Side-chain changes in a minibinder for a Nocardia thioredoxin family protein

The chemical problem at this site is to cover nonpolar side chains without stranding the charged and polar groups among them. The target, a thioredoxin family protein from Nocardia (possibly one domain of it), presents leucines, isoleucines and aromatic rings alongside glutamates, a lysine and exposed backbone. All structures and binding outcomes here are computational estimates, and none has been measured.

Target sequence: MPTLPLTPANFEAVITRHPIVLVDWWADWCGWCTRFAPVYESSAERHPDIVHGTVDAVAEEAMKNAAEVSAYPTLMAYREGLLVYNEAGYIDSESLEELVQNIKWLDMEKIRREFAEQHGAPADPYGAVVPAVPGATSRMAGLAPIPSRYGWPGL

Starting binder, 68 residues: DFEEMAAYFERAFRKAKSPEERQYLMREIRKELKKLKGEERRELFQVILLGKFLFYFRNKRFYYFKKQ

The two are predicted to dock like this:
């Protein structure tokens, strides 16, 4: 299965309609992005049940700014509409496969329970993480800032 | 013992209040992950993903665009 280009027009729908979505944020001047592309494409072929999205951060500057992506490549992973992975940097095929397998095996009842305890109600992961398309005013659900400068603790 | 260690990290991620505490926990759990294979590695990897989710969620990073 080929990778899927993501734009403001389809990003929300893809995240909400598919159980697992990966997103590769790339820039055309980025050498490590070029090296990551075949790793990512191979994963997409191995896992046709997982959407392997791509975002051209140069072409989609507004999307990149709203997501606060500032290092490339950046890989994000959504499970049932919830962000469970967001890291900048190249990873190899073995590391990506391990990540995919662990996302598949993630205990989503536990994740949703943690979400509910913080909000006092069960999460609607598709509704809770489904932002408006950038530039579309009243459809704004908000993409959370993706903290390239704050990555998971100091890594 | 592995089960005690995994439970410790899970509780610690839930209790962590600051980015510095979470950074420390992530460094420590990754050291333990490197020592493991098979089922124990997979189980500890799950705790890592839970920790990442809690961090993103508490900082409103579970959305993929900044709310305007």

The binder lays its third helix across the target's helices and strands, with support from its first helix and a trailing loop. Each variant changes the binder and is compared with the parent sequence, meaning the best design so far.

The first variant combines p.Arg30Glu, p.Leu49Phe, p.Leu50Ala and p.Lys52His, and is computed to be strongly unfavorable, with no reliable pose. In the parent sequence, binder Leu49 sits against target Asn102, Ile103 and Leu106, and binder Lys52 forms a salt bridge with target Glu87. A bulky ring at 49 may crowd its site, but no change can be blamed individually.

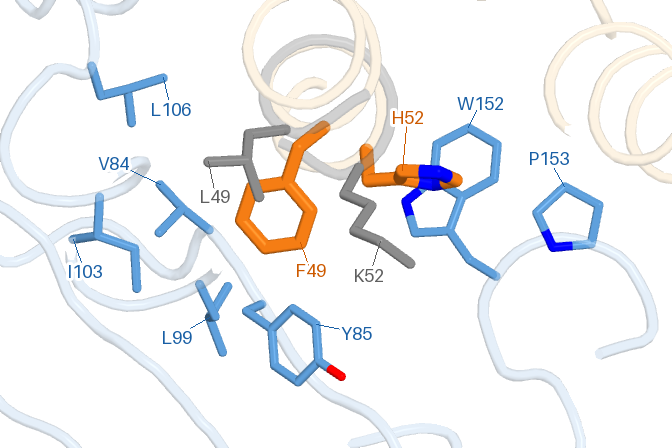
Changes p.Leu49Phe and p.Lys52His on the parent pose near target Tyr85, Ile103 and Leu106, with old side chains gray, new ones orange and target residues blue. Only one of the repeated predictions is pictured each time, with dashes for its possible hydrogen bonds; only those that persist from model to model count as bonds in the text.

The loop change p.Arg61Glu is computed to be roughly neutral. Binder Arg61 only grazes target Leu83, and the glutamate finds no lasting partner, which may explain why reversing the charge matters so little.

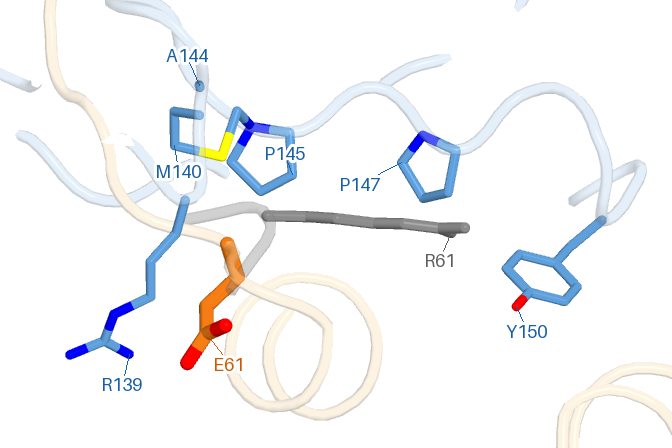
Change p.Arg61Glu, shown with target Arg139, Met140 and Tyr150.

A variant with p.Arg14Phe, p.Arg41Gly, p.Arg42His and p.Tyr56Glu is expected to be a much weaker binder, and its placement is uncertain. It removes the salt bridges from binder Arg14 to target Glu114 and from binder Arg41 to target Glu98. It also puts a charge where binder Tyr56 lies along the target strand from Leu83 to Asn86. Any of these could contribute.

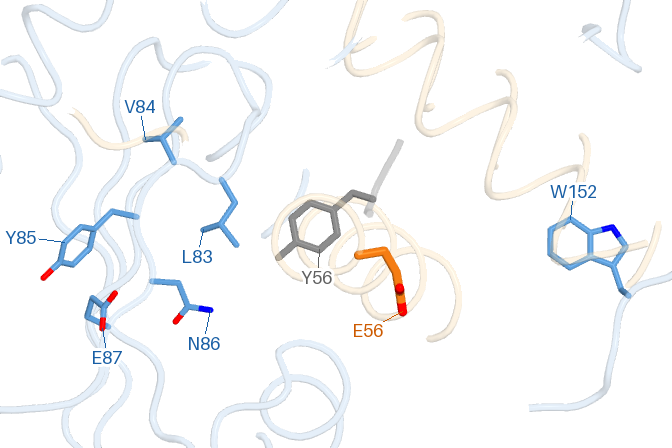
Change p.Tyr56Glu beside target Leu83 to Glu87.

Together, p.Arg30Glu, p.Arg61Leu, p.Tyr63Phe and p.Tyr64Arg leave predicted binding about level. Binder positions 30 and 61 have little contact before or after. As the pose shifts, binder residue 63 trades target Val129 for Trp152, and residue 64 leaves target Phe11, Glu12 and Ile15. These loop contacts appear to be replaceable.

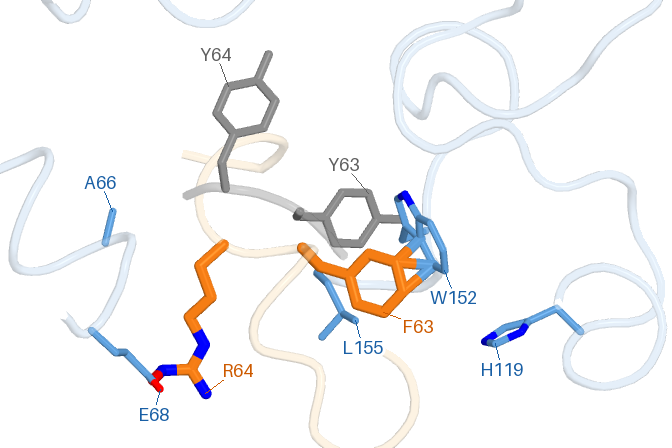
Changes p.Tyr64Arg and p.Tyr63Phe, with the old binder overlaid on the new pose and target Ala66, Glu68 and Trp152 drawn.

On the third helix, p.Leu50Phe is computed to be favorable. Binder Leu50 scarcely reaches the target, whereas the phenylalanine rests against target Lys110 and Ile111, and binder Phe53 gains contact with target Glu114. The larger ring probably fills space beside the isoleucine and the nonpolar stem of the lysine. This variant becomes the parent sequence.

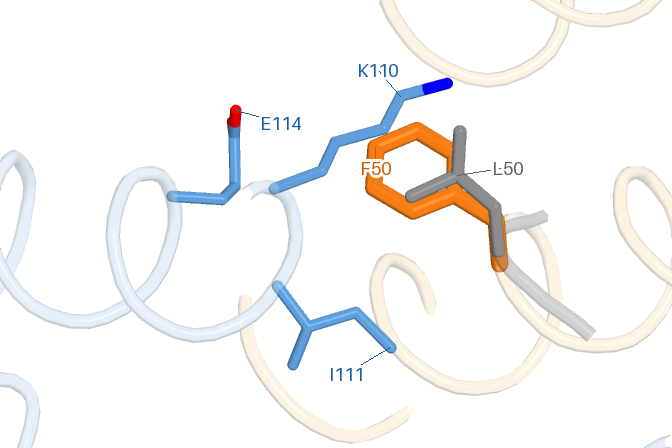
Change p.Leu50Phe with target Lys110, Ile111 and Glu114.

The combination of p.Arg41Leu, p.Gln46Glu, p.Ile48Thr and p.Tyr63Leu is computed to be highly unfavorable and yields no dependable pose. Binder residues 48 and 63 have little contact to lose, so suspicion falls on the other two. Leucine cannot form a salt bridge with target Glu98, and glutamate lacks the hydrogen-bond donor of binder Gln46, which bonds to target Asn102 and Leu106.

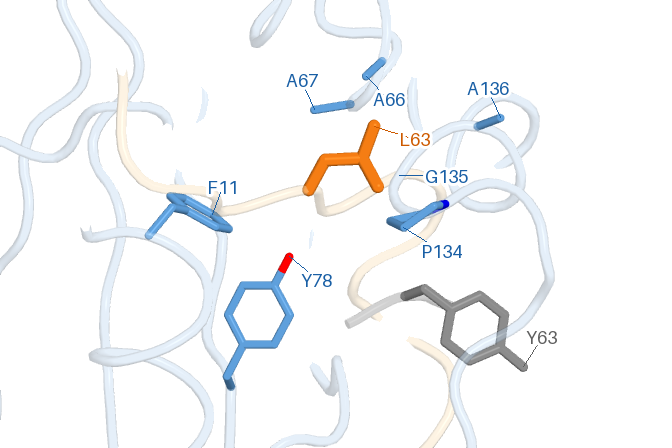
Change p.Tyr63Leu on the parent pose, with target Phe11, Ala66 and Tyr78.

With p.Gln46Ala alone, the design is expected to be a weaker binder. Binder Gln46 hydrogen-bonds to target Asn102 and to the backbone of both Asn102 and Leu106, while lying against Trp105 and Leu106. Alanine keeps only a faint contact with Asn102, suggesting that the glutamine's reach and amide both help seat the helix.

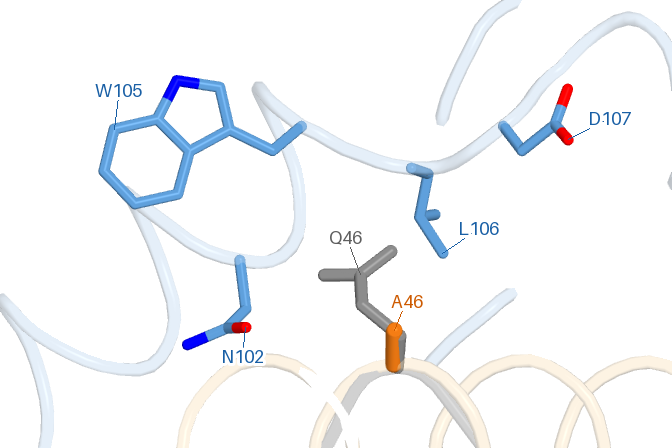
Change p.Gln46Ala with target Asn102, Trp105 and Leu106.

Predicted binding hardly moves with p.Tyr64Lys. In the current parent sequence, binder Tyr64 merely brushes target Tyr78 and Gly81, and the lysine brushes target Glu12 instead. Neither seems to contribute much.

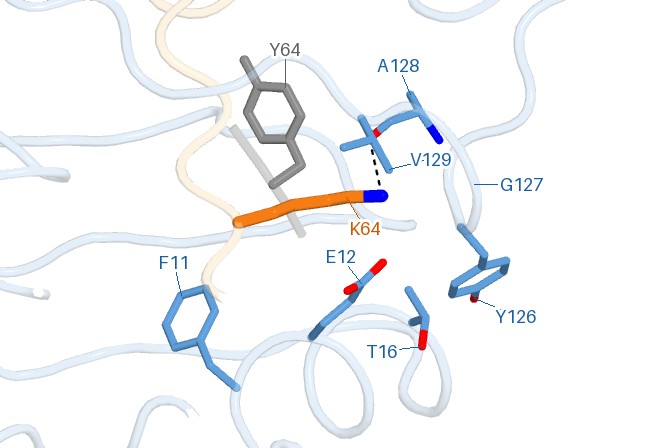
Change p.Tyr64Lys, with the old binder overlaid on the new pose near target Phe11, Glu12 and Val129.

A variant carrying p.Phe50Leu, p.Tyr56Ile and p.Phe65Gln is expected to bind about as well as the parent sequence. Binder residue 50 moves from target Lys110 and Ile111 to Glu114, residue 56 loses its hydrogen bond to the backbone of target Asn86, and residue 65 leaves target Phe11. New contacts may compensate, including binder Phe53 with target Val84 and a hydrogen bond from binder Arg58 to target Gln118. The parent sequence keeps Phe50, although its advantage seems to depend on context.

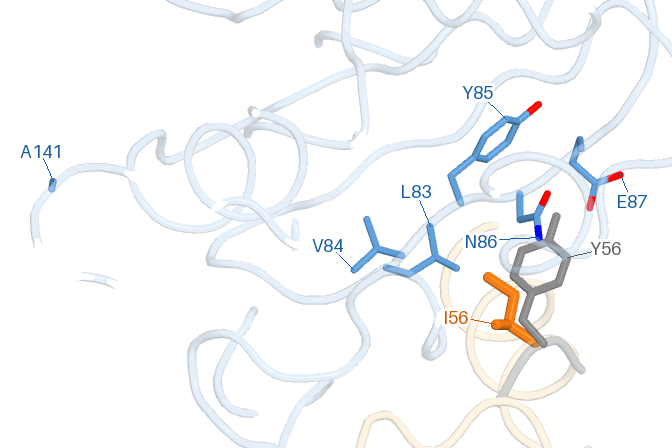
Change p.Tyr56Ile along target Leu83 to Glu87.

The set p.Arg30Asn, p.Arg42Leu, p.Phe45Lys and p.Lys60His is computed to be very unfavorable, with no trustworthy placement. Of the binder residues replaced, only Phe45 has substantial contacts, covering target Glu98, Leu99 and Asn102. Exchanging that ring for a flexible, charged chain is the likeliest cause, though it is not tested alone.

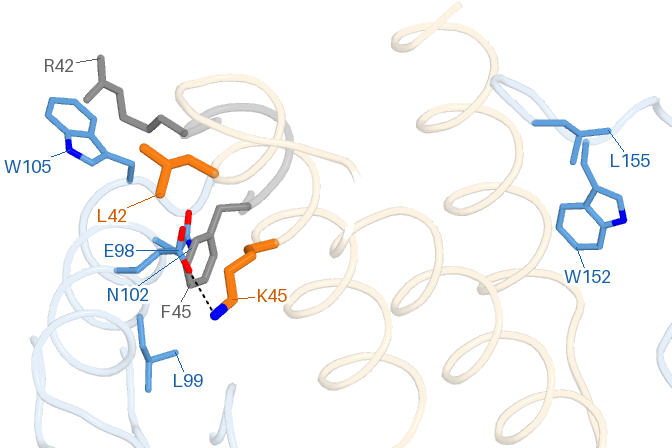
Changes p.Phe45Lys and p.Arg42Leu with target Glu98, Leu99, Asn102 and Trp105.

The single change p.Gln46Tyr is expected to give a far weaker binder, and no pose is established with confidence. A rigid ring probably neither fits the space by target Asn102, Trp105 and Leu106 nor reproduces the glutamine's hydrogen bonds. Extra bulk here is predicted to cost more than trimming to alanine.

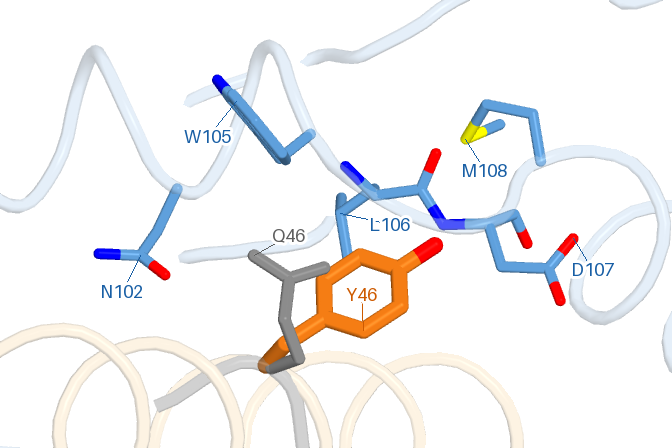
Change p.Gln46Tyr on the parent pose beside target Asn102, Trp105 and Leu106.

The change p.Phe45Tyr is computed to be favorable. The pose shifts, but the binder's ring still covers target Glu98, Leu99 and Asn102, so the contacts do not explain the gain. A hydroxyl may simply suit this partly polar surface. Tyr45 joins Phe50 in the parent sequence.

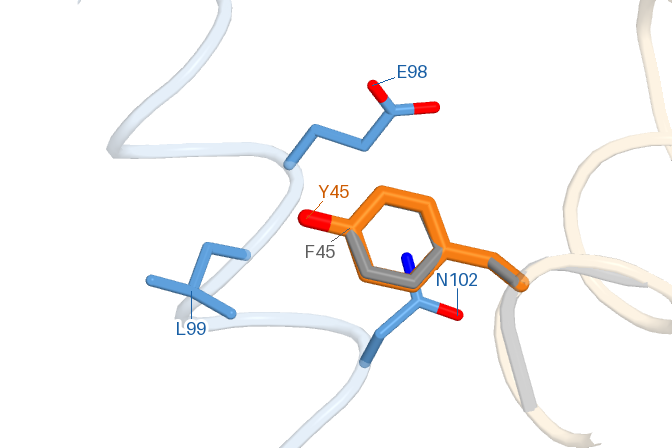
Change p.Phe45Tyr, with the old binder overlaid on the new pose at target Glu98, Leu99 and Asn102.

One turn earlier on the helix, p.Arg41His is computed to be unfavorable. Binder Arg41 lies against target Glu98 and forms a salt bridge with it, while histidine hardly reaches it. Being shorter and mostly uncharged, histidine is probably a poor partner for this carboxylate.

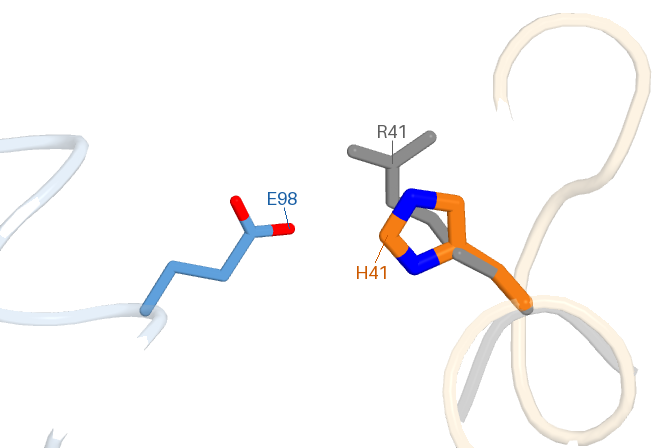
Change p.Arg41His, with the old binder overlaid on the new pose at target Glu98.

In the loop, p.Phe57Gln, p.Asn59Arg and p.Tyr63Arg together make what is expected to be a stronger binder. Binder Phe57 touches target Phe115 and Gln118, whereas the glutamine keeps Phe115 and adds a hydrogen bond to target His119. Binder Arg59 just reaches target Glu68, and Arg63 has no persistent contact. The new polar pairing may help, but the credit cannot be divided. All three changes enter the parent sequence.

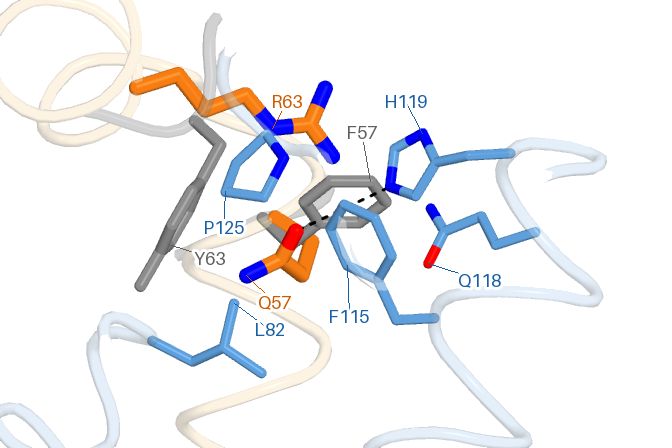
Changes p.Tyr63Arg and p.Phe57Gln, with the old binder overlaid on the new pose near target Leu82, Phe115 and His119.

The variant with p.Arg30Lys, p.Ile48Tyr, p.Lys52His and p.Tyr56Asn is computed to be favorable. Binder Lys30 preserves the salt bridge that Arg30 now makes with target Glu87. Binder Tyr48, replacing an isoleucine with no lasting contact, lies on target Tyr85 and hydrogen-bonds to Glu87. Binder His52 gives up the lysine's salt bridge to Glu87, but spans target Val84 to Asn86 and takes over the bond to the Asn86 backbone from Tyr56. The smaller Asn56 touches target Leu83 and also hydrogen-bonds to Asn86.

These changes seem to work together to satisfy the strand's polar groups, and all four pass into the parent sequence. Since p.Lys52His also appears in the first variant, its effect may depend on its neighbors, or other changes may account for that earlier loss.

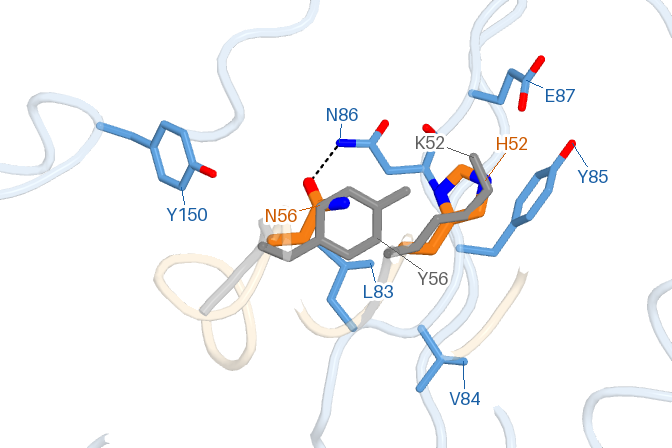
Changes p.Tyr56Asn and p.Lys52His along target Leu83 to Glu87.

Combining p.Phe2Ile, p.Arg11Glu and p.Lys60Ile is computed to be about neutral. Binder positions 2 and 11, in the first helix, stay clear of the target, and Ile60 gains only a glancing contact with target Leu83. The parent sequence stays as it is.

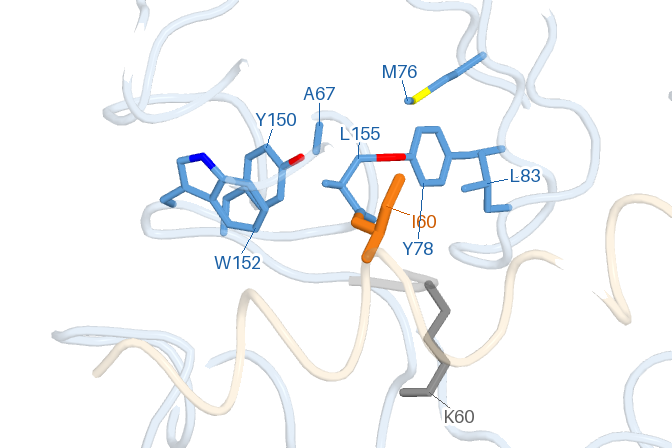
Change p.Lys60Ile, with the old binder overlaid on the new pose near target Met76, Tyr78 and Leu83.

Little difference in binding is predicted for p.Arg42Leu. Binder Arg42 leans on target Trp105, while the leucine only skims target Asn102. The tryptophan contact therefore looks dispensable, which makes this change a less likely cause of the earlier loss alongside p.Phe45Lys.

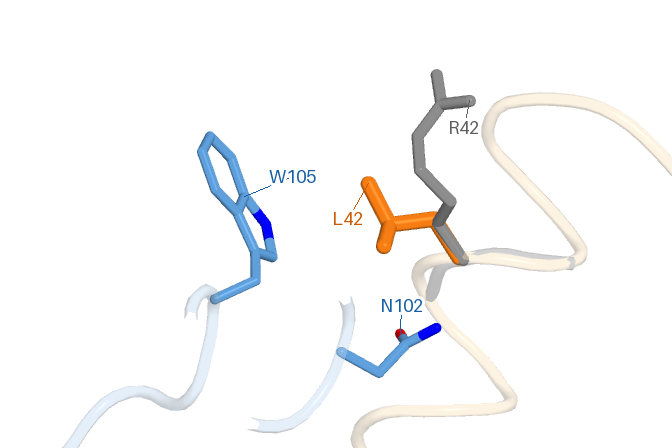
Change p.Arg42Leu with target Asn102 and Trp105.

With p.Glu10Tyr, p.Leu49Gln, p.Lys60Ile and p.Gln68Ile, the design is expected to be a much weaker binder. Binder residue 10 still touches target Lys110 but loses the salt bridge, and binder Phe50 loses that lysine too. Binder Gln49 keeps target Asn102 and Leu106 but leaves Tyr85 and Ile103. New contacts, including binder Ile60 with target Leu82 and Ile68 with target Pro8, do not compensate. An amide in the nonpolar site at 49 and the lost charge pair are both plausible causes.

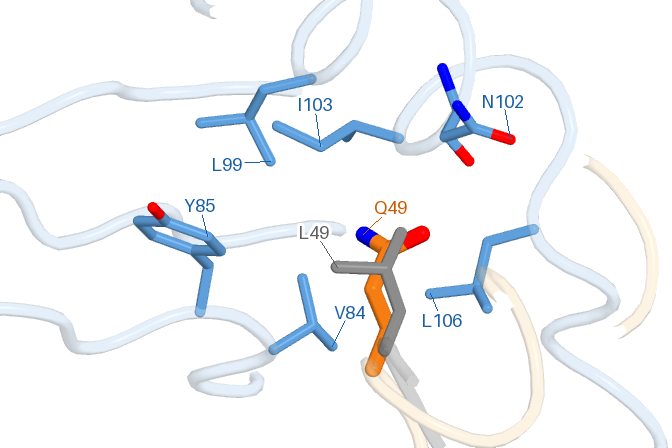
Change p.Leu49Gln among target Tyr85, Asn102, Ile103 and Leu106.

The best design overall carries p.Arg30Lys, p.Phe45Tyr, p.Ile48Tyr, p.Leu50Phe, p.Lys52His, p.Tyr56Asn, p.Phe57Gln, p.Asn59Arg and p.Tyr63Arg. It is expected to be a far stronger binder than the starting design, and its interface is modelled with confidence.

Best sequence: DFEEMAAYFERAFRKAKSPEERQYLMREIKKELKKLKGEERRELYQVYLFGHFLFNQRRKRFRYFKKQ

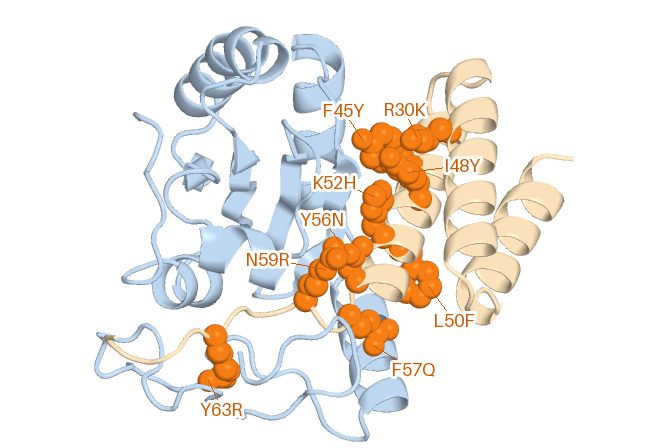
The whole complex, with the target pale blue, the binder pale orange and side chains that differ from the start as orange spheres.

The predictions favor a third helix with a nonpolar center and well-matched polar edges. Single changes support tyrosine at binder position 45 over target Leu99, phenylalanine at 50 against target Ile111, glutamine at 46 bonded to target Asn102, and arginine at 41 paired with target Glu98. Binder Leu49 covers target Ile103 and Leu106, and the unchanged Phe53 covers target Leu82, Ile111 and Phe115.

Along the target strand from Leu83 to Glu87, the predictions favor binder Tyr48, His52 and Asn56 as hydrogen-bonding partners, with Lys30 supplying a positive charge, although the evidence is for the group. At the rim, the best model pairs binder Glu10 with target Lys110, Arg14 with target Glu114, Gln57 with target His119 and Arg59 with target Glu68.

The clearest things to avoid are a tiny or aromatic side chain at binder position 46 and a shorter, uncharged one at 41. Combined variants also caution against lysine at 45 and against replacing Leu49 with a ring or an amide. Binder positions 2, 11, 42, 60, 61 and 64 are predicted to tolerate substitution.